# A helical minibinder against a Lotharella eL8-family protein

The starting design is a 79-residue minibinder that lays its first two helices against a helical patch of the target, with a small contribution from its third. The target is a ribosomal protein eL8/eL30/eS12/Gadd45 domain-containing protein from Lotharella.

Target sequence: MVSKSASLKMSSALKKKIIMSINENIHKKKTIIGKKNVLKKLCDKKIDTIIACNNIPVYLKIQLRLYSKLYGVKLIEFDGDNIELAIACNLGFRVTVISILR

Starting binder: DKEKYIKSVLDELLRRFGQTIRRYRGMKGFEELEEDLDEAIEEYADEFMENPKLNPVRHINEFHRDLMKIVRRHKRKNQ

In silico complex, binder last:
Amino acid sequence: MVSKSASLKMSSALKKKIIMSINENIHKKKTIIGKKNVLKKLCDKKIDTIIACNNIPVYLKIQLRLYSKLYGVKLIEFDGDNIELAIACNLGFRVTVISILR
Amino acid sequence: DKEKYIKSVLDELLRRFGQTIRRYRGMKGFEELEEDLDEAIEEYADEFMENPKLNPVRHINEFHRDLMKIVRRHKRKNQ
């Protein structure tokens, strides 16, 4: 059956869909990029979804999972590191956390 | 601004806890530790959502204590 500790592999189709959604919302200026900015904005309750790369520190993973539950925010654990996420979104810098606004 | 204060307490607590668990990152059974921590997080979040009226700082302190119990239990297993 399903193991909670197992690394969940994201399908190629789902991964592409997530990337398209991020890029769409960047164009609409409905994203907040960066761990510090995203965590600060949570209290405003305007965040719909958080996307986090797979090489974030454990404490940040815990923090995001907790806040996902407390604030009713969707958390997507992207199947790629901070470089892969940046490249996929055509960002000229490494990205660990991106949020999409409501 | 009670919510912002509570979040700031949680942010600092989790940052400090992160320093604690960094020491275990390469150790045997770390994935099992992560699972136990995730369960504790789910339980805390559910409890907080069901009982938001009570002393939130007390709930946060209890959460920290539960996290540390899990870490200490794991440490003993891998002595």
């Amino acid at each position: 059956m399903v193991s909670k500790s197992a690394s969940l592999k994201m399908s190629s189709a789902l991964k592409k869909k997530i990337i398209m959604s991020i890029n769409e919302n960047i164009h609409k200026k409905k994203t907040i990029i960066g761990k510090k900015n995203v965590l600060k904005k949570l209290c405003d309750k305007k965040i719909d979804t958080i996307i986090a790369c797979n090489n974030i520190p454990v404490y940040l993973k815990i923090q995001l999972r907790l806040y996902s539950k407390l604030y009713g925010v969707k958390l997507i654990e992207f199947d790629g590191d901070n470089i892969e996420l940046a490249i996929a979104c055509n960002l000229g810098f490494r990205v660990t956390v991106i949020s999409i606004l409501r | 601004d009670k919510e912002k204060y509570i979040k700031s307490v949680l942010d600092e607590l989790l940052r400090r806890f992160g320093q604690t668990i960094r020491r275990y990152r390469g150790m045997k059974g770390f994935e099992e530790l992560e699972e136990d921590l995730d369960e504790a997080i789910e339980e805390y979040a559910d409890e907080f959502m069901e009982n938001p009226k009570l002393n939130p700082v007390r709930h946060i302190n209890e959460f920290h204590r539960d996290l540390m119990k899990i870490v200490r239990r794991h440490k003993r297993k891998n002595q």

On binder helix 1, Leu10, Leu14, Phe17 and Ile21 rest against target Tyr67, Gln63, Ile62 and Val58, respectively, while binder Glu3, Lys4 and Lys7 reach the target stretch from Leu39 to Lys45. On helix 2, binder Ile41 covers target Ile62 and Leu66, and binder Glu34, Asp38 and Glu42 form salt bridges with target Lys61, Arg65 and Lys69.

Every structure and outcome here reflects a computational prediction of the interface, with nothing measured at the bench. Each round tests a mutation on the current lead, the best design up to that point.

## Along helices 1 and 2

Round 1 tries E35D, and predicted affinity is essentially unchanged. Neither glutamate nor the shorter aspartate makes a lasting target contact from this helix 2 position. Binder Asp46 gains a salt bridge to target Lys69, without evident benefit, and the starting design remains the current lead.

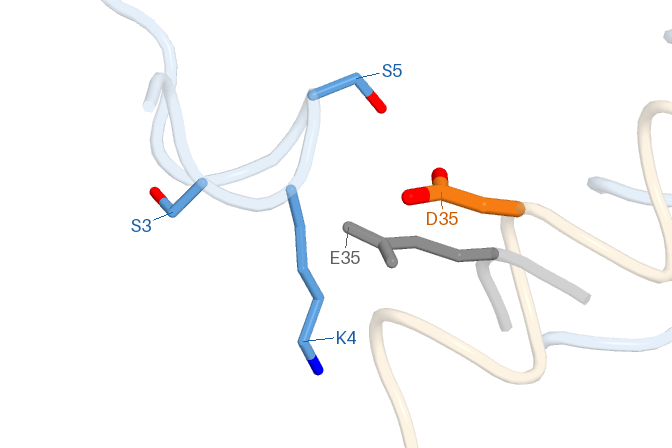
E35D is shown with target Ser3, Lys4 and Ser5, with the old side chain in gray, the new one in orange and target residues in blue. Each close-up shows one of several predicted models, with close polar atoms joined by dashes; the text goes by what most predictions agree on, which may be fewer bonds.

In round 2, L14Q ranks lower. Binder Leu14, on helix 1, lies against target Gln63, whereas the glutamine variant cannot be placed reliably. A polar amide probably substitutes poorly for leucine's hydrocarbon surface, even beside a polar partner.

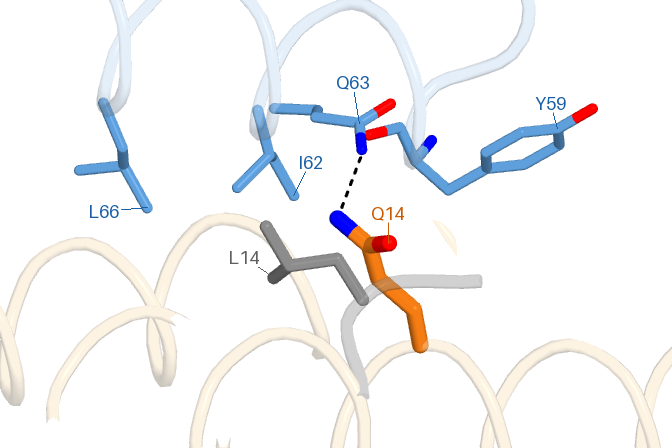
L14Q is shown with target Tyr59, Ile62, Gln63 and Leu66.

Round 3 brings E39A, and computed binding holds steady. This helix 2 position has no consistent target partner before or after, so its charge appears dispensable.

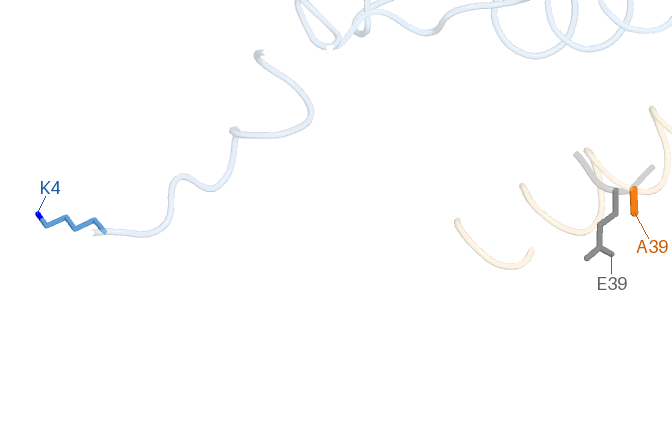
E39A is shown with target Lys4.

With K7F in round 4, predicted affinity is lower. Lys7 on binder helix 1 hydrogen-bonds to the backbone of target Leu39 and leans on target Leu42, Cys43 and Tyr67. The variant has no dependable pose, perhaps because a rigid ring can neither donate that bond nor follow lysine's flexible path.

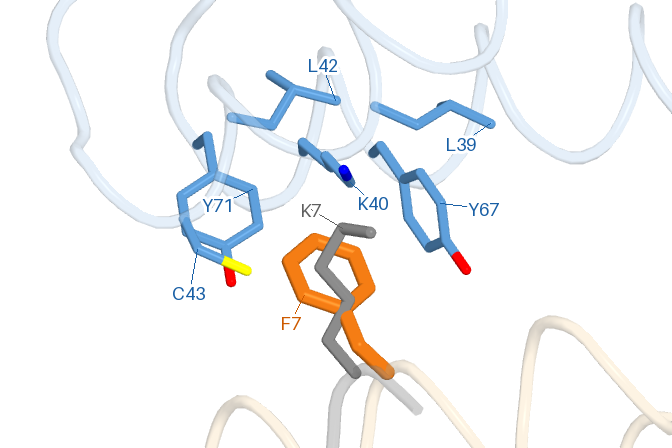
K7F appears among target Leu39, Leu42, Cys43, Tyr67 and Tyr71.

Round 5 tests A45G, and computed binding goes down. Binder Ala45 touches target Lys69, and with glycine the docking becomes uncertain. Losing the methyl group could both remove packing and loosen helix 2.

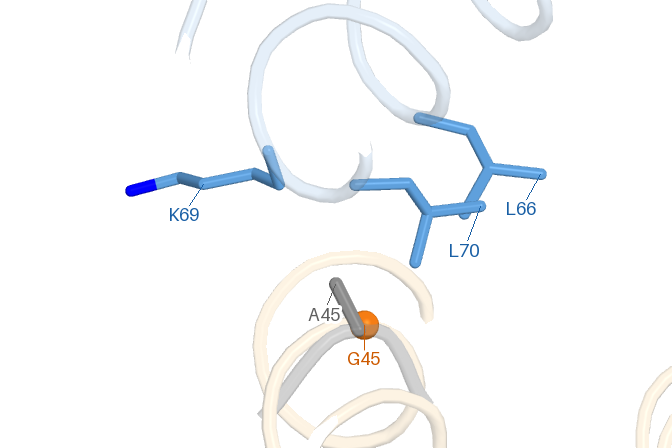
A45G is laid onto the earlier pose, with target Leu66, Lys69 and Leu70.

## The near end of helix 2

E31A, in round 6, ranks about level with the current lead. Neither binder Glu31 nor the alanine holds a target contact, so there seems little to lose.

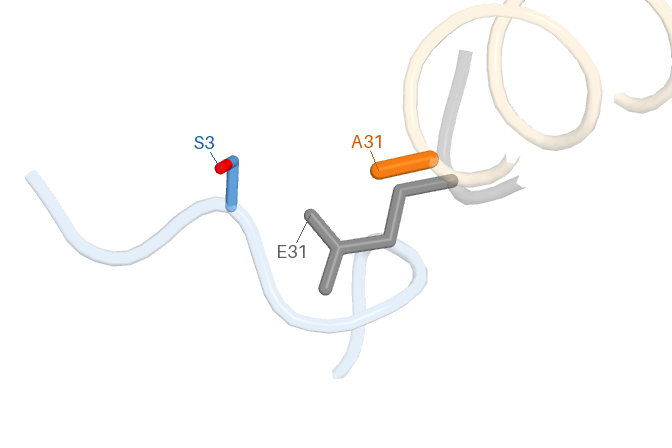
E31A is shown with target Ser3.

Round 7 makes F30L, with no real change in predicted affinity. Binder Phe30 rests on target Val58, a contact that leucine gives up. Binder Leu37 meanwhile meets target Ile62, which may compensate.

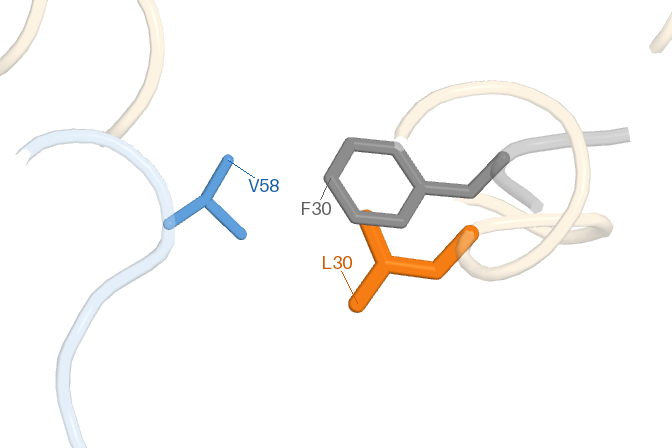
F30L is shown with target Val58.

In round 8, E35T leaves computed binding about where it was. Threonine removes the binder's charge here but, like glutamate, finds no regular partner on the target.

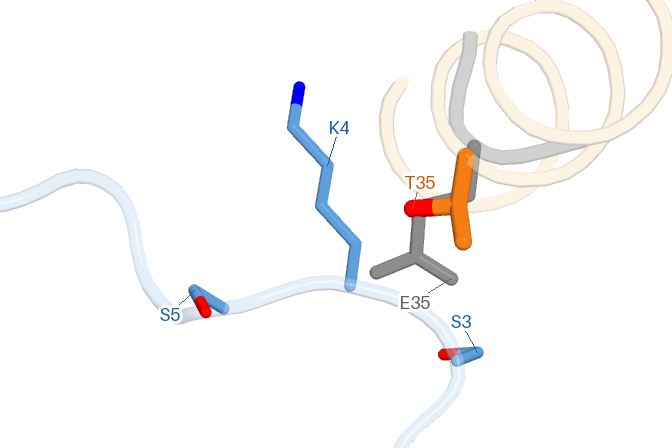
E35T appears with target Ser3, Lys4 and Ser5.

## The nonpolar face and its surroundings

Round 9 introduces L10K, which ranks lower. Leu10 on binder helix 1 sits against target Tyr67, and the lysine variant yields no trustworthy placement. The cost of bringing a charge into a nonpolar contact is a likely cause.

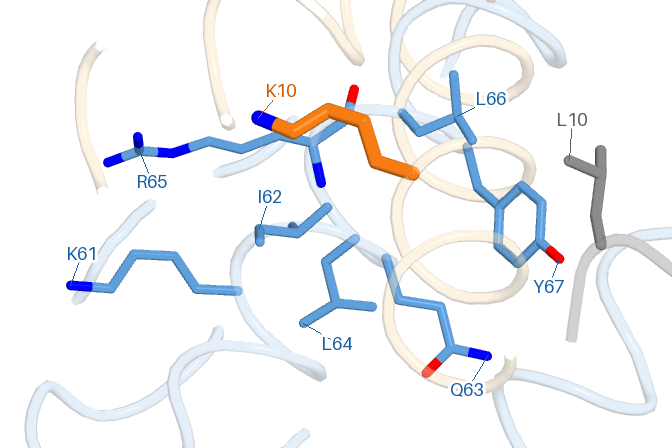
L10K is overlaid on the earlier pose, beside target Lys61 through Tyr67.

For F48W in round 10, predicted affinity is much the same. Both rings reach from binder helix 2 to target Leu70, so the extra bulk seems tolerated but finds no new partner.

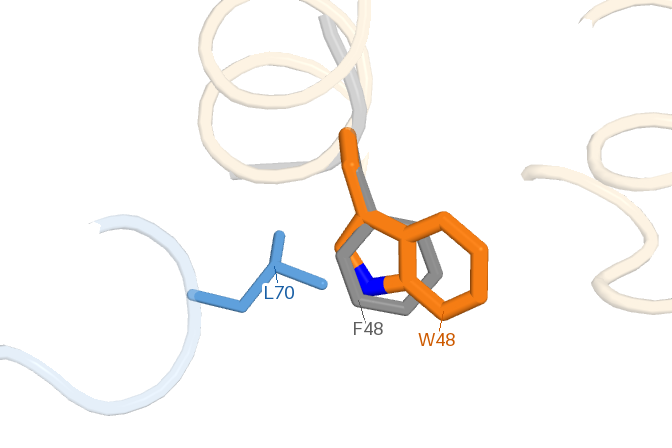
F48W is shown with target Leu70.

Round 11 tries E35Q, and the ranking hardly moves. Trading the binder's acid for an amide leaves this position without a stable target contact, as before.

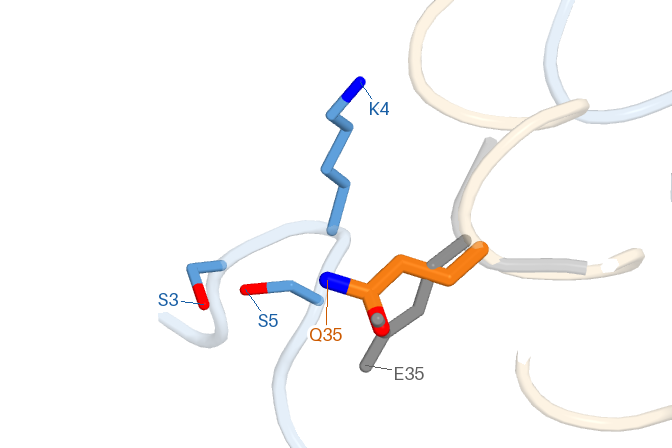
E35Q appears with target Ser3, Lys4 and Ser5.

F17L in round 12 keeps computed binding about even. Phe17 on binder helix 1 presses against target Ile62, which leucine only grazes. A salt bridge appears between binder Asp46 and target Lys69, possibly offsetting the thinner packing.

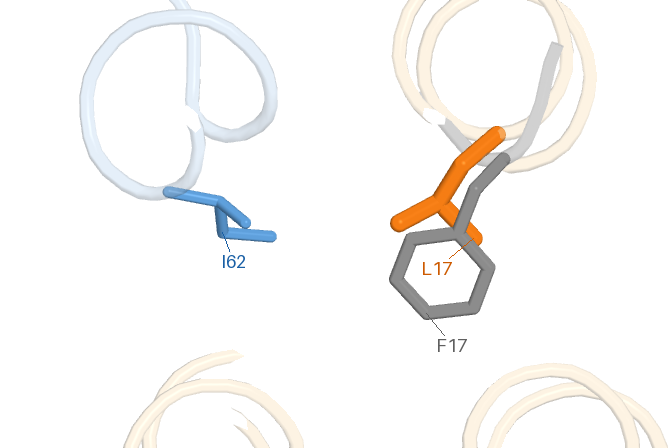
F17L is shown with target Ile62.

Round 13 tests F63W, and predicted affinity is lower. Binder Phe63 reaches from helix 3 to target Leu66, but the tryptophan variant has no well-defined docking. Its larger ring may crowd the interface or the binder's own helices. The starting design is still the current lead.

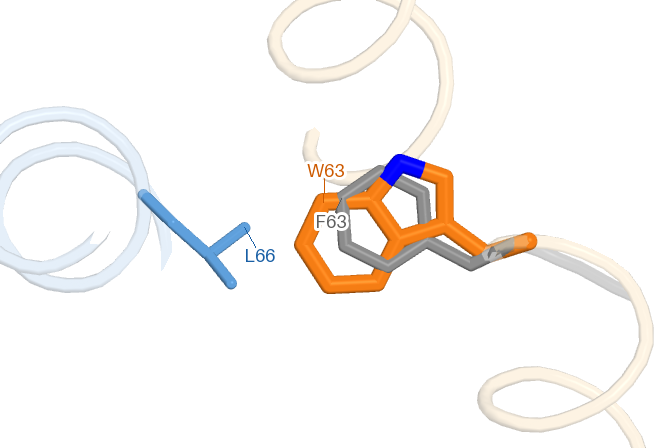
F63W is laid onto the earlier pose, with target Leu66.

## Helix 1 and the target's tyrosines

Round 14 tries E3L, which ranks far higher and becomes the current lead. Binder Glu3 forms a salt bridge with Lys45 in a target loop, whereas leucine settles against target Leu70 and Tyr71. The pose shifts, bringing binder Ile6 and Lys7 onto target Leu70 and binder Leu14 onto target Tyr59. In exchange, binder Lys4 leaves target Cys43, and binder Lys7 loses both its hydrogen bond to target Leu39 and its contact with target Leu42.

Burying this nonpolar patch plausibly repays more than a salt bridge that competes with water, although the gain may be spread across the rearranged interface. E3L is carried forward.

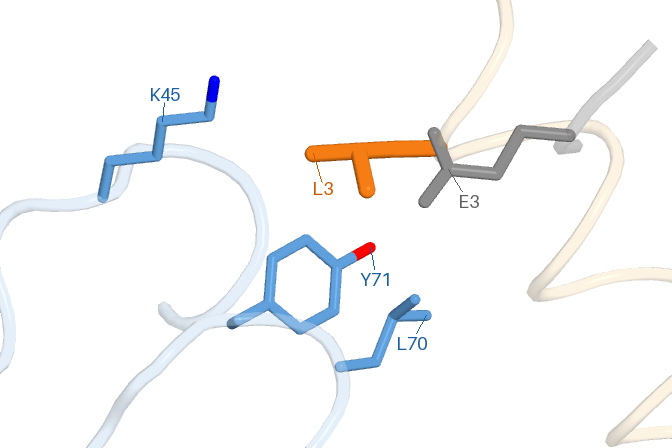
E3L is shown with target Lys45, Leu70 and Tyr71, with the old binder laid onto the new pose.

With L14T in round 15, computed binding goes down sharply. In the current lead, binder Leu14 nestles among target Tyr59, Ile62, Gln63, Leu66 and Tyr67, of which threonine keeps only Gln63. Binder Lys7, Phe17 and Asp38 also lose their packing against target Leu70, Tyr59 and Ile62, respectively. Together with L14Q, this suggests that the position needs a sizeable nonpolar side chain.

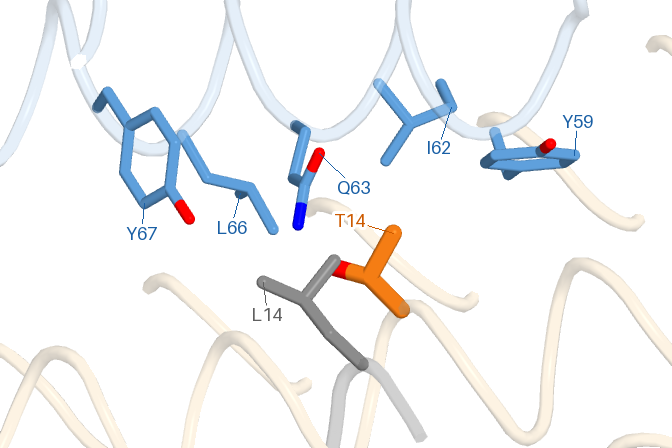
L14T appears among target Tyr59, Ile62, Gln63, Leu66 and Tyr67.

## Helix 2 acids and the surface around target Ile62

Round 16 makes E42L, and predicted affinity stays about the same. Binder Glu42 now pairs with target Arg65, while leucine instead lies against target Ile62, Arg65 and Leu66. The added packing seems only to balance the lost salt bridge, and the mutation is not kept.

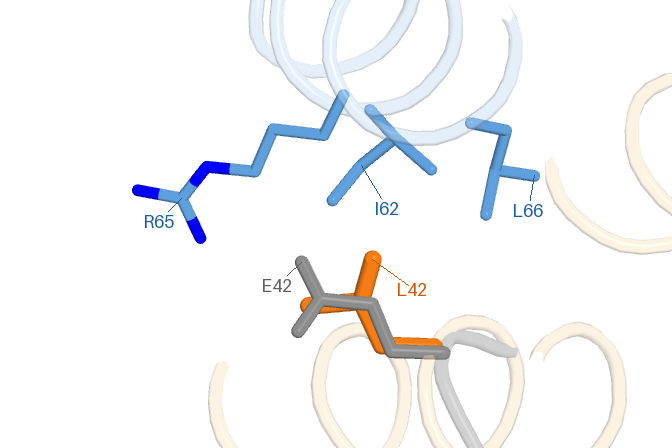
E42L is shown with target Ile62, Arg65 and Leu66.

In round 17, E35R ranks lower. Neither side chain engages the target steadily, yet the pose moves. Binder Lys7 regains its hydrogen bond to the backbone of target Leu39, touches target Cys43 and makes a backbone hydrogen bond to target Tyr67. Binder Ile6 and Lys7 leave target Leu70, and binder Leu14 leaves target Tyr59.

This partial reversal of the E3L shift may account for the drop, but the contacts do not explain why arginine causes it. Aspartate, threonine and glutamine are neutral here, though they are tested on the starting design.

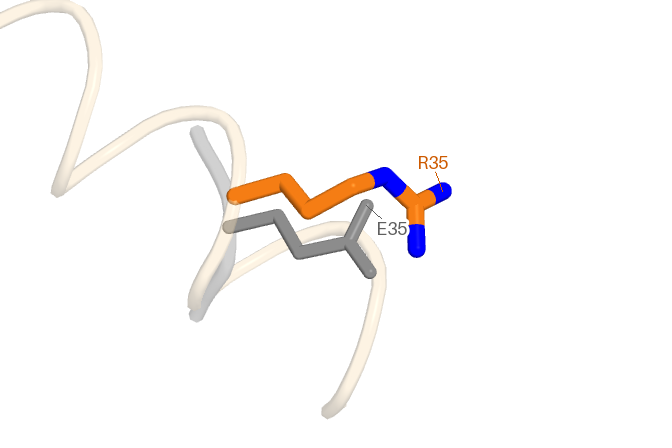
E35R is shown with the old binder laid onto the new pose and no target residue near enough to draw.

F17Y, in round 18, makes little difference to computed binding. Either ring at this binder position contacts target Tyr59 and Ile62, and the added hydroxyl brings no apparent advantage. Phe17 stays.

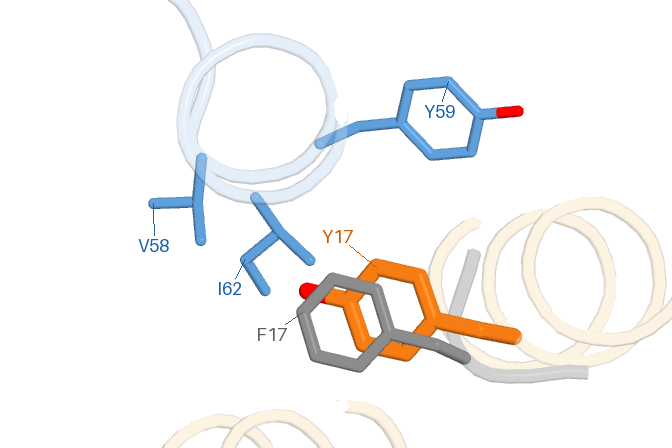
F17Y is shown with target Val58, Tyr59 and Ile62.

Round 19 tests D38E, and predicted affinity is higher, making this variant the current lead. Asp38 on binder helix 2 forms a salt bridge with target Lys61 and touches target Ile62. Glutamate keeps both interactions and also reaches target Val58. Its extra methylene probably adds nonpolar contact while preserving the charge pair.

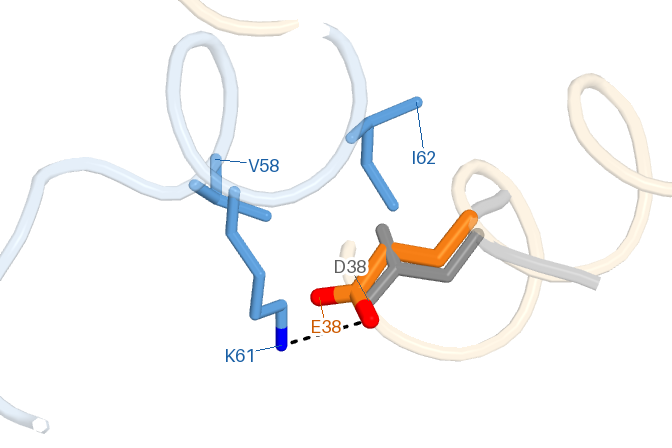
D38E is shown with target Val58, Lys61 and Ile62.

## The whole interface

The best design overall is E3L+D38E, which ranks far higher than the start and has a confidently predicted interface.

Final binder: DKLKYIKSVLDELLRRFGQTIRRYRGMKGFEELEEDLEEAIEEYADEFMENPKLNPVRHINEFHRDLMKIVRRHKRKNQ

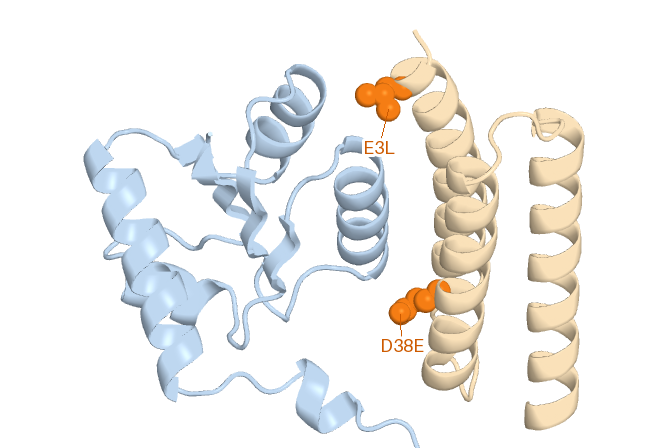
The final complex shows the target in pale blue and the binder in pale orange, with the E3L+D38E side chains as orange spheres.

The predictions favor a binder that covers the target's largely nonpolar strip from Val58 and Tyr59, through Ile62, Leu66 and Tyr67, to Leu70 and Tyr71. On binder helix 1, that means leucine at positions 3, 10 and 14, supported by Ile6, Lys7 and Ile21 and by a hydrogen bond from Asp11 to target Tyr67. Binder position 17 is more forgiving, accepting leucine or tyrosine where tested.

On binder helix 2, the favored design sets Ile41 and Ala45 against target Leu66 and Met49 against target Lys69 and Leu70. Alongside them, binder Glu38, Glu42 and Asp46 pair with target Lys61, Arg65 and Lys69. The longer acid is preferred at binder position 38, while leucine serves about as well as glutamate at 42.

In the binder, the predictions argue against polar replacements for Leu14, lysine at 10, glycine at 45, phenylalanine at 7 and tryptophan at 63. Mutations at positions without a target partner bring no predicted gain, and arginine at 35 shows that even these can disturb the modelled pose.